# Substitutions in a minibinder directed at a Bacteroidales response regulator

The target is a response regulator receiver protein from Bacteroidales, possibly a single domain of a longer chain. The site combines a partly hydrophobic helical surface with neighboring loops.

Target sequence: MGDVIDDRPLILVAEDNASNYLLIEILLKHTYRLIHAQNGREAVAFFQSHHPQLILMDIKMPEMNGYEATSEIRKSSADIPIIAVTAYAFTEDEKRILENGFNGYLSKPIKAQTLLQKIKEFLN

Starting sequence of the 93-residue minibinder: DSEEELEELLEEADELVKKLRKLINNSSEDPRDVAIQLIEQYEELKKVLKKLIEKGEVDEEDFELMIRLLRYFKDYLRYYLYILRKEIEERNQ

Backbone model:
Amino acid sequence: MGDVIDDRPLILVAEDNASNYLLIEILLKHTYRLIHAQNGREAVAFFQSHHPQLILMDIKMPEMNGYEATSEIRKSSADIPIIAVTAYAFTEDEKRILENGFNGYLSKPIKAQTLLQKIKEFLN
Amino acid sequence: DSEEELEELLEEADELVKKLRKLINNSSEDPRDVAIQLIEQYEELKKVLKKLIEKGEVDEEDFELMIRLLRYFKDYLRYYLYILRKEIEERNQ
């Protein structure tokens, strides 16, 4: 019960595409603990049950999209960092994202340096 | 072994990318744009994998993840190669 304590930050990754998740896992698994949600409904449920310190939230997901999931999470947490993951960001999309409860955003294709830097921004 | 399997998958994916690039200039906008994005993500993945292997930060579980991911990319590259070939073939009839 107290043999090994993994105190790395827990990141919830809400991503329905298996190859995108595997890329994120390869990049982050040695630095952070990860929990994978395959849709927005799972993202809300895992946020409530696992208390992650940061959320990577894909905007397009089945069942419940990233905007809907973020809205639900914001009902109970105003301050957890939520980073949107989007296919391409236009300037217009950035404003919408930041106005809808997200703290930052990443565009696809995901680049390793950009992902790591953005996470460090919010987990310091 | 897992490192040898990874190298073989990378060689196969690189060959598929070469074939796909030859077809992109003659393809319609929608499948072309998806193919370009797929190639860009594959090239980023390849850079990441090489860096991790060079640093020696890769254990057997990491190789398994890399192999699974490369199999997904290889399947997508092969699928889009087929789509673009069929489009060009139909256009030339």
């Amino acid at each position: 019960m107290g043999d090994v304590i993994d105190d790395r930050p827990l990141i919830l990754v809400a991503e329905d595409n298996a190859s995108n998740y595997l890329l994120i896992e390869i990049l982050l698994k040695h630095t952070y603990r990860l929990i994978h949600a395959q849709n927005g409904r799972e993202a809300v449920a895992f946020f409530q049950s696992h208390h992650p310190q940061l959320i990577l939230m894909d905007i397009k997901m089945p069942e419940m999209n990233g905007y809907e999931a973020t809205s639900e999470i914001r009902k109970s947490s105003a301050d957890i960092p939520i980073i949107a993951v989007t296919a391409y960001a236009f300037t217009e999309d950035e404003k919408r994202i930041l106005e809808n409860g997200f703290n930052g955003y990443l565009s696809k294709p995901i680049k390793a340096q950009t992902l790591l830097q953005k996470i460090k921004e919010f987990l310091n | 072994d897992s490192e040898e399997e990874l190298e073989e998958l990378l060689e196969e994916a690189d060959e598929l990318v070469k074939k796909l690039r030859k077809l992109i200039n003659n393809s319609s906008e929608d499948p072309r744009d998806v193919a370009i994005q797929l190639i860009e993500q594959y090239e980023e993945l390849k850079k990441v994998l090489k860096k991790l292997i060079e640093k020696g930060e890769v254990d057997e579980e990491d190789f398994e993840l890399m192999i699974r991911l490369l199999r997904y990319f290889k399947d997508y590259l092969r699928y889009y190669l087929y789509i673009l070939r069929k489009e060009i073939e139909e256009r030339n009839q």

Initially, binder helix 3 lies along the target helix running from Ala18 to His30, while binder helix 2 reaches target Leu27 and the loop residues Pro109 and Lys111. Every structure here is computed, and every statement about binding rests on a prediction for the interface rather than a measurement. Each step alters the working design, the best so far, and is compared with it. Substitutions always refer to the binder.

## The surface around target Leu22, Leu23 and Ile26

Step 1, p.Leu65His, replaces a leucine that rests against target Glu25, Ile26 and Lys29. The variant underperforms in silico. It cannot be placed reliably on the target, perhaps because a polar ring is a poor cover for Ile26 and the aliphatic parts of its charged neighbors.

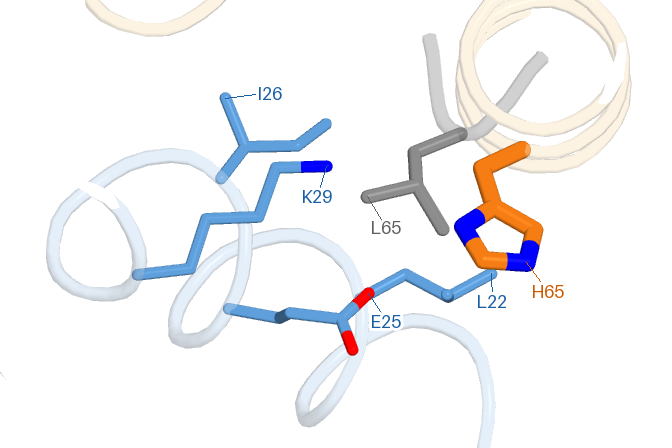
Close-up of p.Leu65His with target Leu22, Glu25, Ile26 and Lys29, showing the old side chain in gray, the new one in orange and the target in blue. The close-ups each come from a single predicted structure, whose polar contacts are dashed; only those that persist from model to model count as bonds in the text.

In step 2, p.Met66Val shortens a side chain that contacts target Ile26. Predicted binding is essentially unchanged, and methionine stays. Valine only grazes Ile26, while binder Gln41 gains contact with target Leu23, so methionine's full reach appears dispensable.

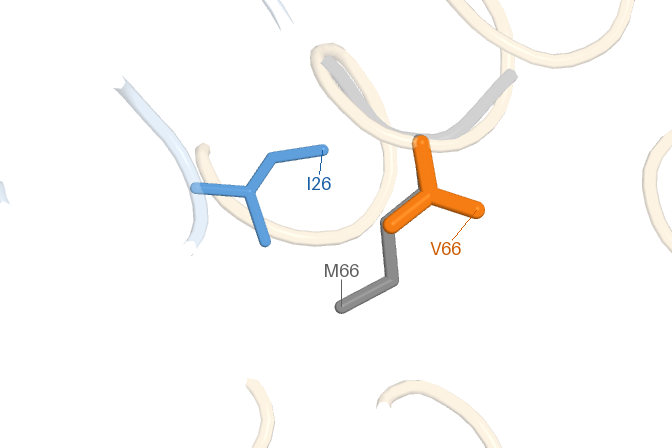
The p.Met66Val substitution beside target Ile26.

Step 3 introduces p.Leu45Phe where leucine just brushes target Leu23. The substitution is predicted to be harmless but brings no advantage and is not kept. The ring meets Leu23 more fully, and binder Gln41 gains contact with that residue and a hydrogen bond to the target Ile110 backbone. Added contacts alone evidently need not improve the prediction.

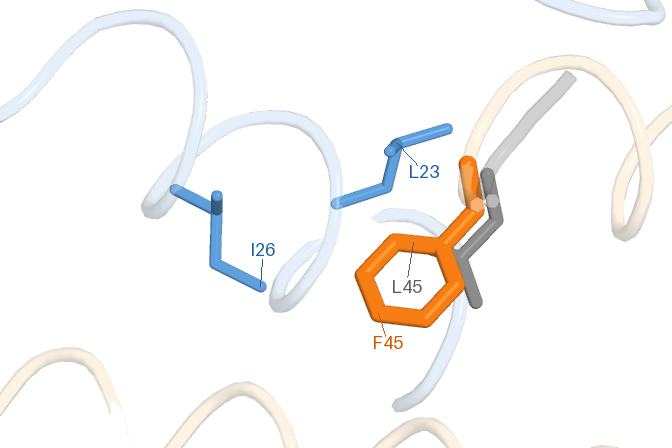
Position 45 in p.Leu45Phe, with target Leu23 and Ile26.

Step 4, p.Arg68Trp, removes an arginine lying against target Leu22. The result is a poorer predicted binder with no dependable binding arrangement. Arginine can offer its flexible hydrocarbon stem to leucine while leaving its charge in water, which a rigid indole may be unable to imitate.

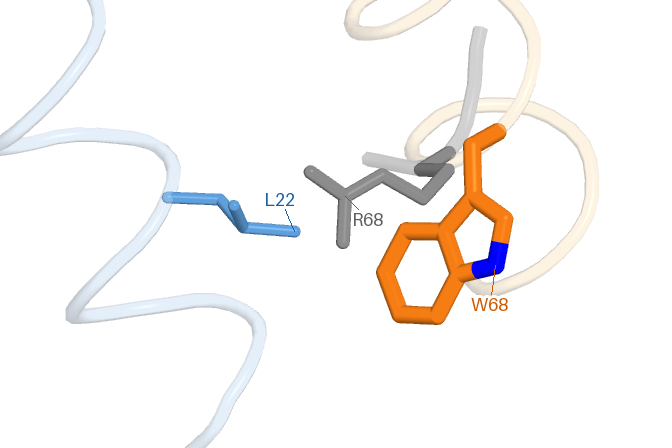
Target Leu22 next to p.Arg68Trp.

Step 5 makes p.Leu69Ala, trimming a side chain in contact with target Ser19, Leu22 and Leu23. This variant outperforms the starting design in silico by a wide margin and becomes the working design. Alanine retains only Leu22, but binder Glu40 now meets target Pro109, and binder Gln41 contacts target Leu23 and hydrogen-bonds to the Ile110 backbone. The smaller residue may let both helices settle better against the target, although similar Gln41 contacts bring no gain in step 3.

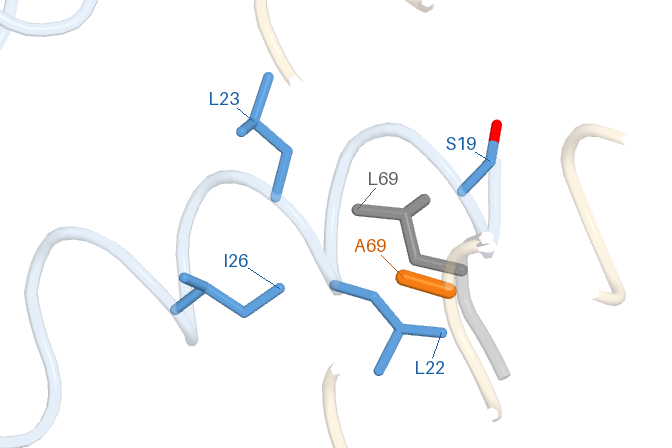
The p.Leu69Ala substitution facing target Ser19, Leu22, Leu23 and Ile26.

In step 6, p.Leu49Phe enlarges a residue at the fringe of target Ile26. The variant is expected to be a weaker binder. Phenylalanine engages Ile26, binder Val48 reaches target Leu23, and binder Glu61 forms a salt bridge with target Lys29. However, binder Gln41 loses target Leu23 and binder Tyr76 loses target Ser19, suggesting that the ring shifts the binder unfavorably.

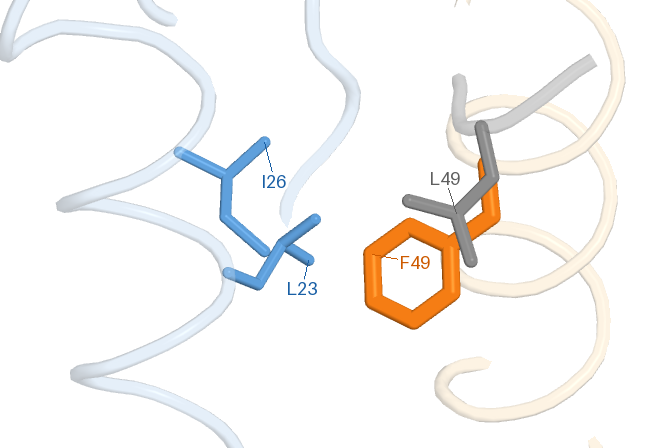
Close-up of p.Leu49Phe with target Leu23 and Ile26.

## The far end of binder helix 3

Step 7, p.Glu89Ala, concerns a glutamate with no persistent target contact. The change is predicted to be neutral and is not retained. Alanine also stays clear of the target, consistent with a position outside the interface.

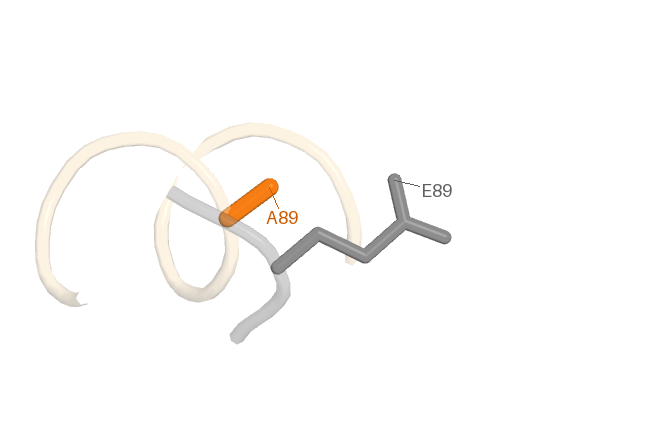
The p.Glu89Ala substitution, with no target residue close enough to draw.

## Contacts along the target helix

Step 8 tests p.Leu45Tyr, at a leucine that now sits firmly against target Leu23. The variant is a much poorer predicted binder. Tyrosine touches both Leu23 and Ile26, but binder Gln41 loses Leu23, binder Tyr72 loses target Ser19, and binder Glu44 loses its hydrogen bond to the target Ala112 backbone. Since phenylalanine is tolerated in step 3, the hydroxyl may be at fault, or the Ala69 design may leave less room for a ring.

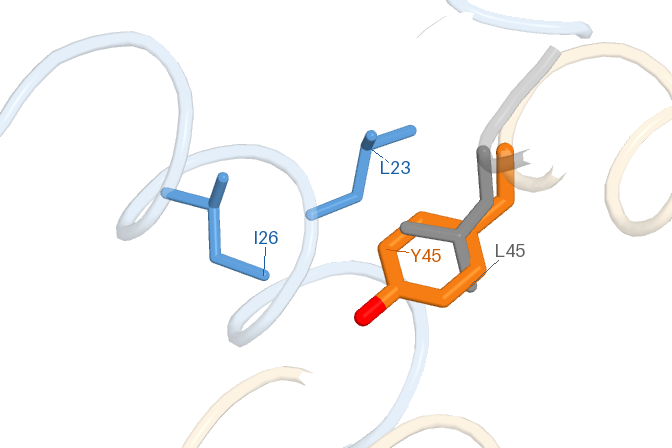
Target Leu23 and Ile26 alongside p.Leu45Tyr.

Step 9, p.Leu65Ala, cuts back the leucine spanning target Glu25, Ile26 and Lys29. It is predicted to be very harmful, and the modelled placement becomes uncertain. Together with the histidine result, this suggests that the position needs both hydrophobic character and reach.

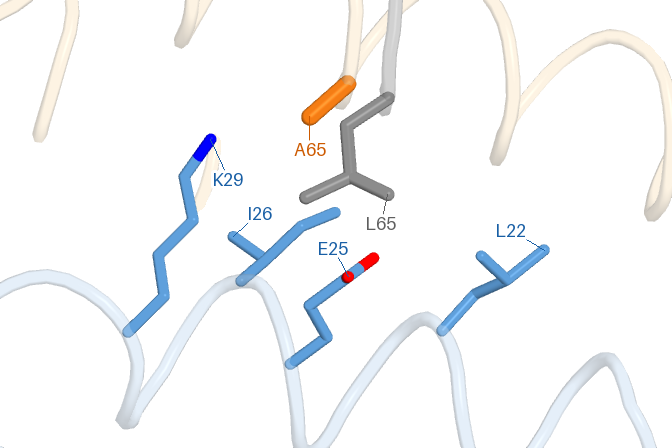
Position 65 in p.Leu65Ala, with target Leu22, Glu25, Ile26 and Lys29.

## The target loop around Pro109 and the interface edges

Step 10 combines p.Glu40Ser and p.Glu44Asp. Glu40 contacts target Pro109, while Glu44 lies along target Lys111 and hydrogen-bonds to the Ala112 backbone. The pair underperforms severely in silico. No reliable complex emerges; the shorter side chains may fall short of the loop, but their effects cannot be separated.

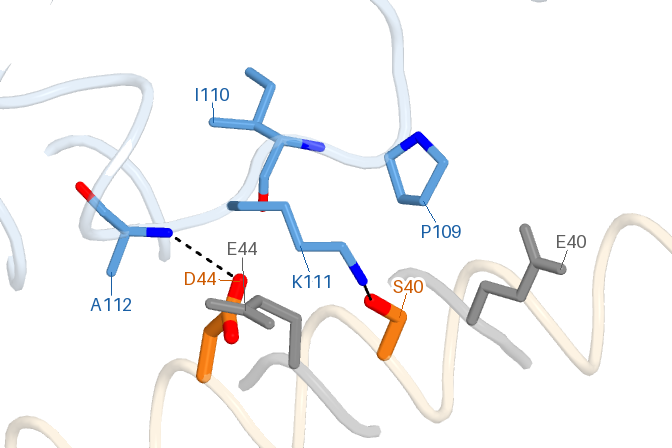
The p.Glu40Ser and p.Glu44Asp substitutions near target Pro109, Ile110, Lys111 and Ala112.

Step 11 applies p.Glu44Ala alone, removing the side chain that meets target Lys111 and Ala112. A far weaker binder is expected, again without a trustworthy placement. Glutamate probably anchors this edge by extending a carboxylate to the backbone at the start of a target helix, a setting that often suits negative charge.

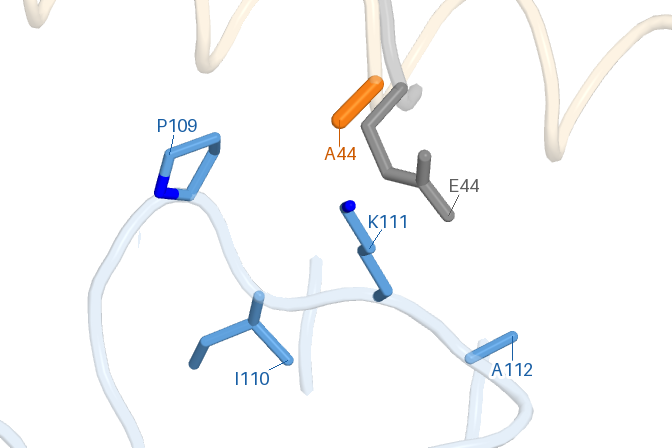
Close-up of p.Glu44Ala with target Pro109, Ile110, Lys111 and Ala112.

Step 12 pairs p.Glu40Phe, at the contact with target Pro109, with p.Glu61Arg, at a marginal contact with target Lys29. Together they are predicted to be harmful. Phenylalanine still meets Pro109, whereas arginine has no lasting target contact. Repulsion from Lys29 is plausible, but neither substitution is tested alone.

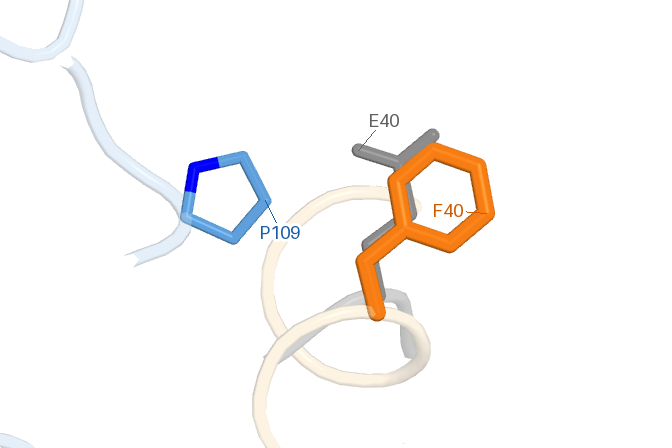
The p.Glu40Phe substitution beside target Pro109.

Step 13 introduces p.Gln37Met and p.Tyr76Asp. The glutamine skims target Ala87, and the tyrosine rests on target Ser19. The variant is a much better predicted binder, and both substitutions enter the working design. Methionine lies against target Lys108, while aspartate hydrogen-bonds to target Asn17 and Ser19. Methionine may suit the lysine's hydrocarbon stem, and aspartate the polar start of the target helix, but the gain can be assigned only to the pair.

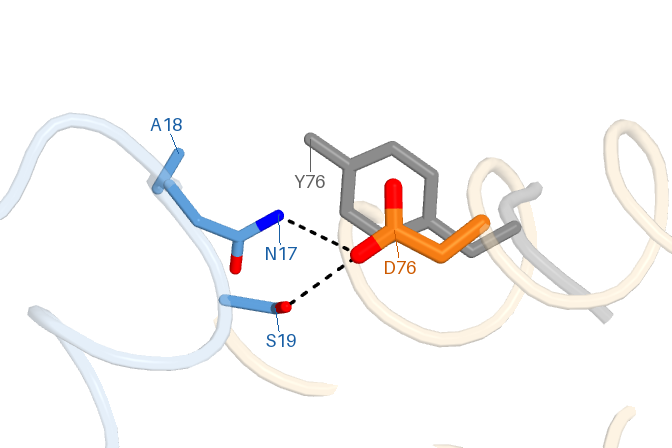
Position 76 in p.Tyr76Asp, with target Asn17, Ala18 and Ser19.

In step 14, p.Glu44Asn puts a shorter, neutral residue at the contact with target Lys111 and the Ala112 backbone. The variant underperforms in silico. Asparagine instead touches target Pro109 and bonds to the Ile110 backbone. Binder Gln41 gives up target Leu23 and its own Ile110 bond for a hydrogen bond to target Asn20, and binder Glu40 loses Pro109. Every replacement tried at position 44 is shorter than glutamate, so reach may matter as well as charge.

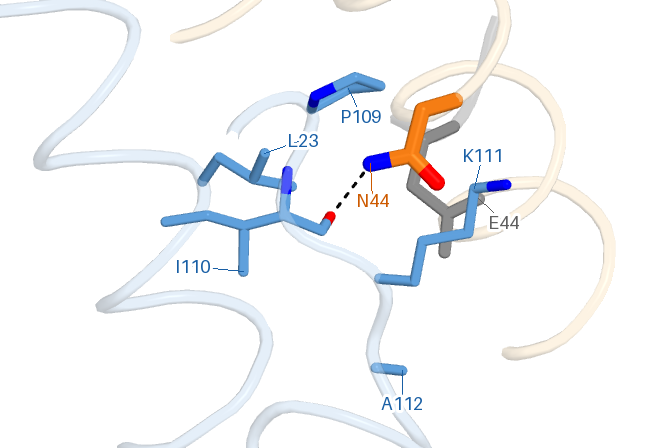
The p.Glu44Asn substitution with target Leu23, Pro109, Ile110, Lys111 and Ala112.

## Binder position 34 and the contacts of helix 3

Step 15, p.Val34Asn, changes a helix 2 residue that makes no sustained contact with the target. The substitution is predicted to be helpful and joins the working design. Asparagine does not engage the target either, but the backbones of binder Tyr72 and Phe73 gain hydrogen bonds to target Ser19. The effect appears indirect, and the contacts do not reveal its cause.

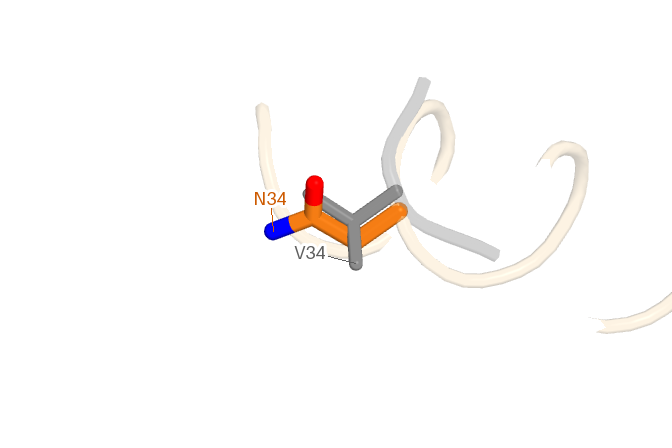
The p.Val34Asn substitution, with no target residue near enough to show.

Step 16 combines p.Asp62Glu and p.Arg68Pro. Asp62 forms a salt bridge with target Lys29 and a hydrogen bond with target His30, and Arg68 contacts target Leu22. The variant is expected to be a much weaker binder. Glutamate preserves both polar interactions, but proline scarcely reaches Leu22. The backbone bonds from binder Tyr72 and Phe73 to target Ser19 disappear, as does the contact of binder Gln41 with target Leu23. Distortion of helix 3 by proline is a likely cause, though the pairing leaves this unproven.

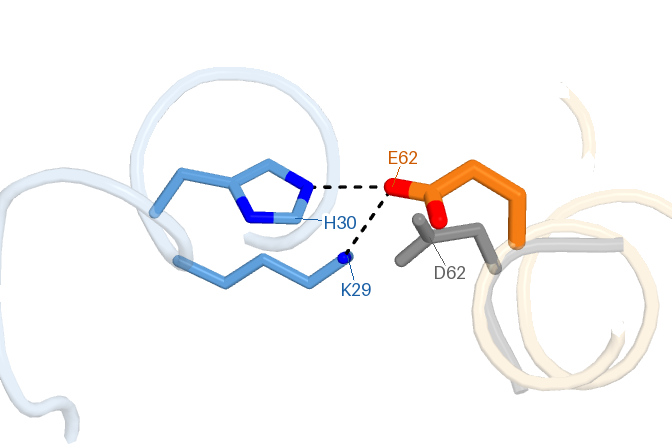
Close-up of p.Asp62Glu with target Lys29 and His30.

## The resulting design

The best design comes from step 15 and carries p.Val34Asn, p.Gln37Met, p.Leu69Ala and p.Tyr76Asp. It far outperforms the starting design in silico, and its interface is predicted with confidence.

Final sequence: DSEEELEELLEEADELVKKLRKLINNSSEDPRDNAIMLIEQYEELKKVLKKLIEKGEVDEEDFELMIRALRYFKDDLRYYLYILRKEIEERNQ

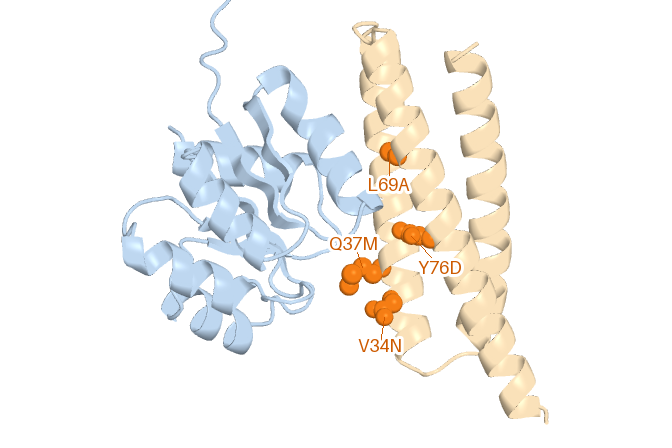
The whole final complex, with the target in pale blue, the binder in pale orange and side chains that differ from the start as orange spheres.

## What the predictions favor at this site

Along the target helix, the predictions favor nonpolar contacts of moderate size. Binder Leu65 covers target Glu25, Ile26 and Lys29, with binder Leu45 on target Leu23 and binder Val48 on target Leu27. Target Leu22 is met by binder Arg68, Tyr72 and a small residue at position 69, where alanine is strongly preferred to leucine.

Around that patch, the favored design uses acidic side chains: binder Glu44 at target Lys111 and the Ala112 backbone, binder Asp62 at target Lys29 and His30, and binder Asp76 at target Ser19. Binder Glu40 and Gln41 hold the Pro109 loop, and binder Met37 contacts target Ala87 and Lys108. Met37 and Asp76 are supported only jointly, while Asn34 appears to help without touching the target.

The predictions argue against shortening binder Glu44, replacing Leu65 with a small or polar residue, and introducing tyrosine at 45, phenylalanine at 49 or tryptophan at 68. Proline within helix 3 is also suspect. Overall, they favor a close fit that keeps both the target helix and the loop engaged over extra bulk at any single contact.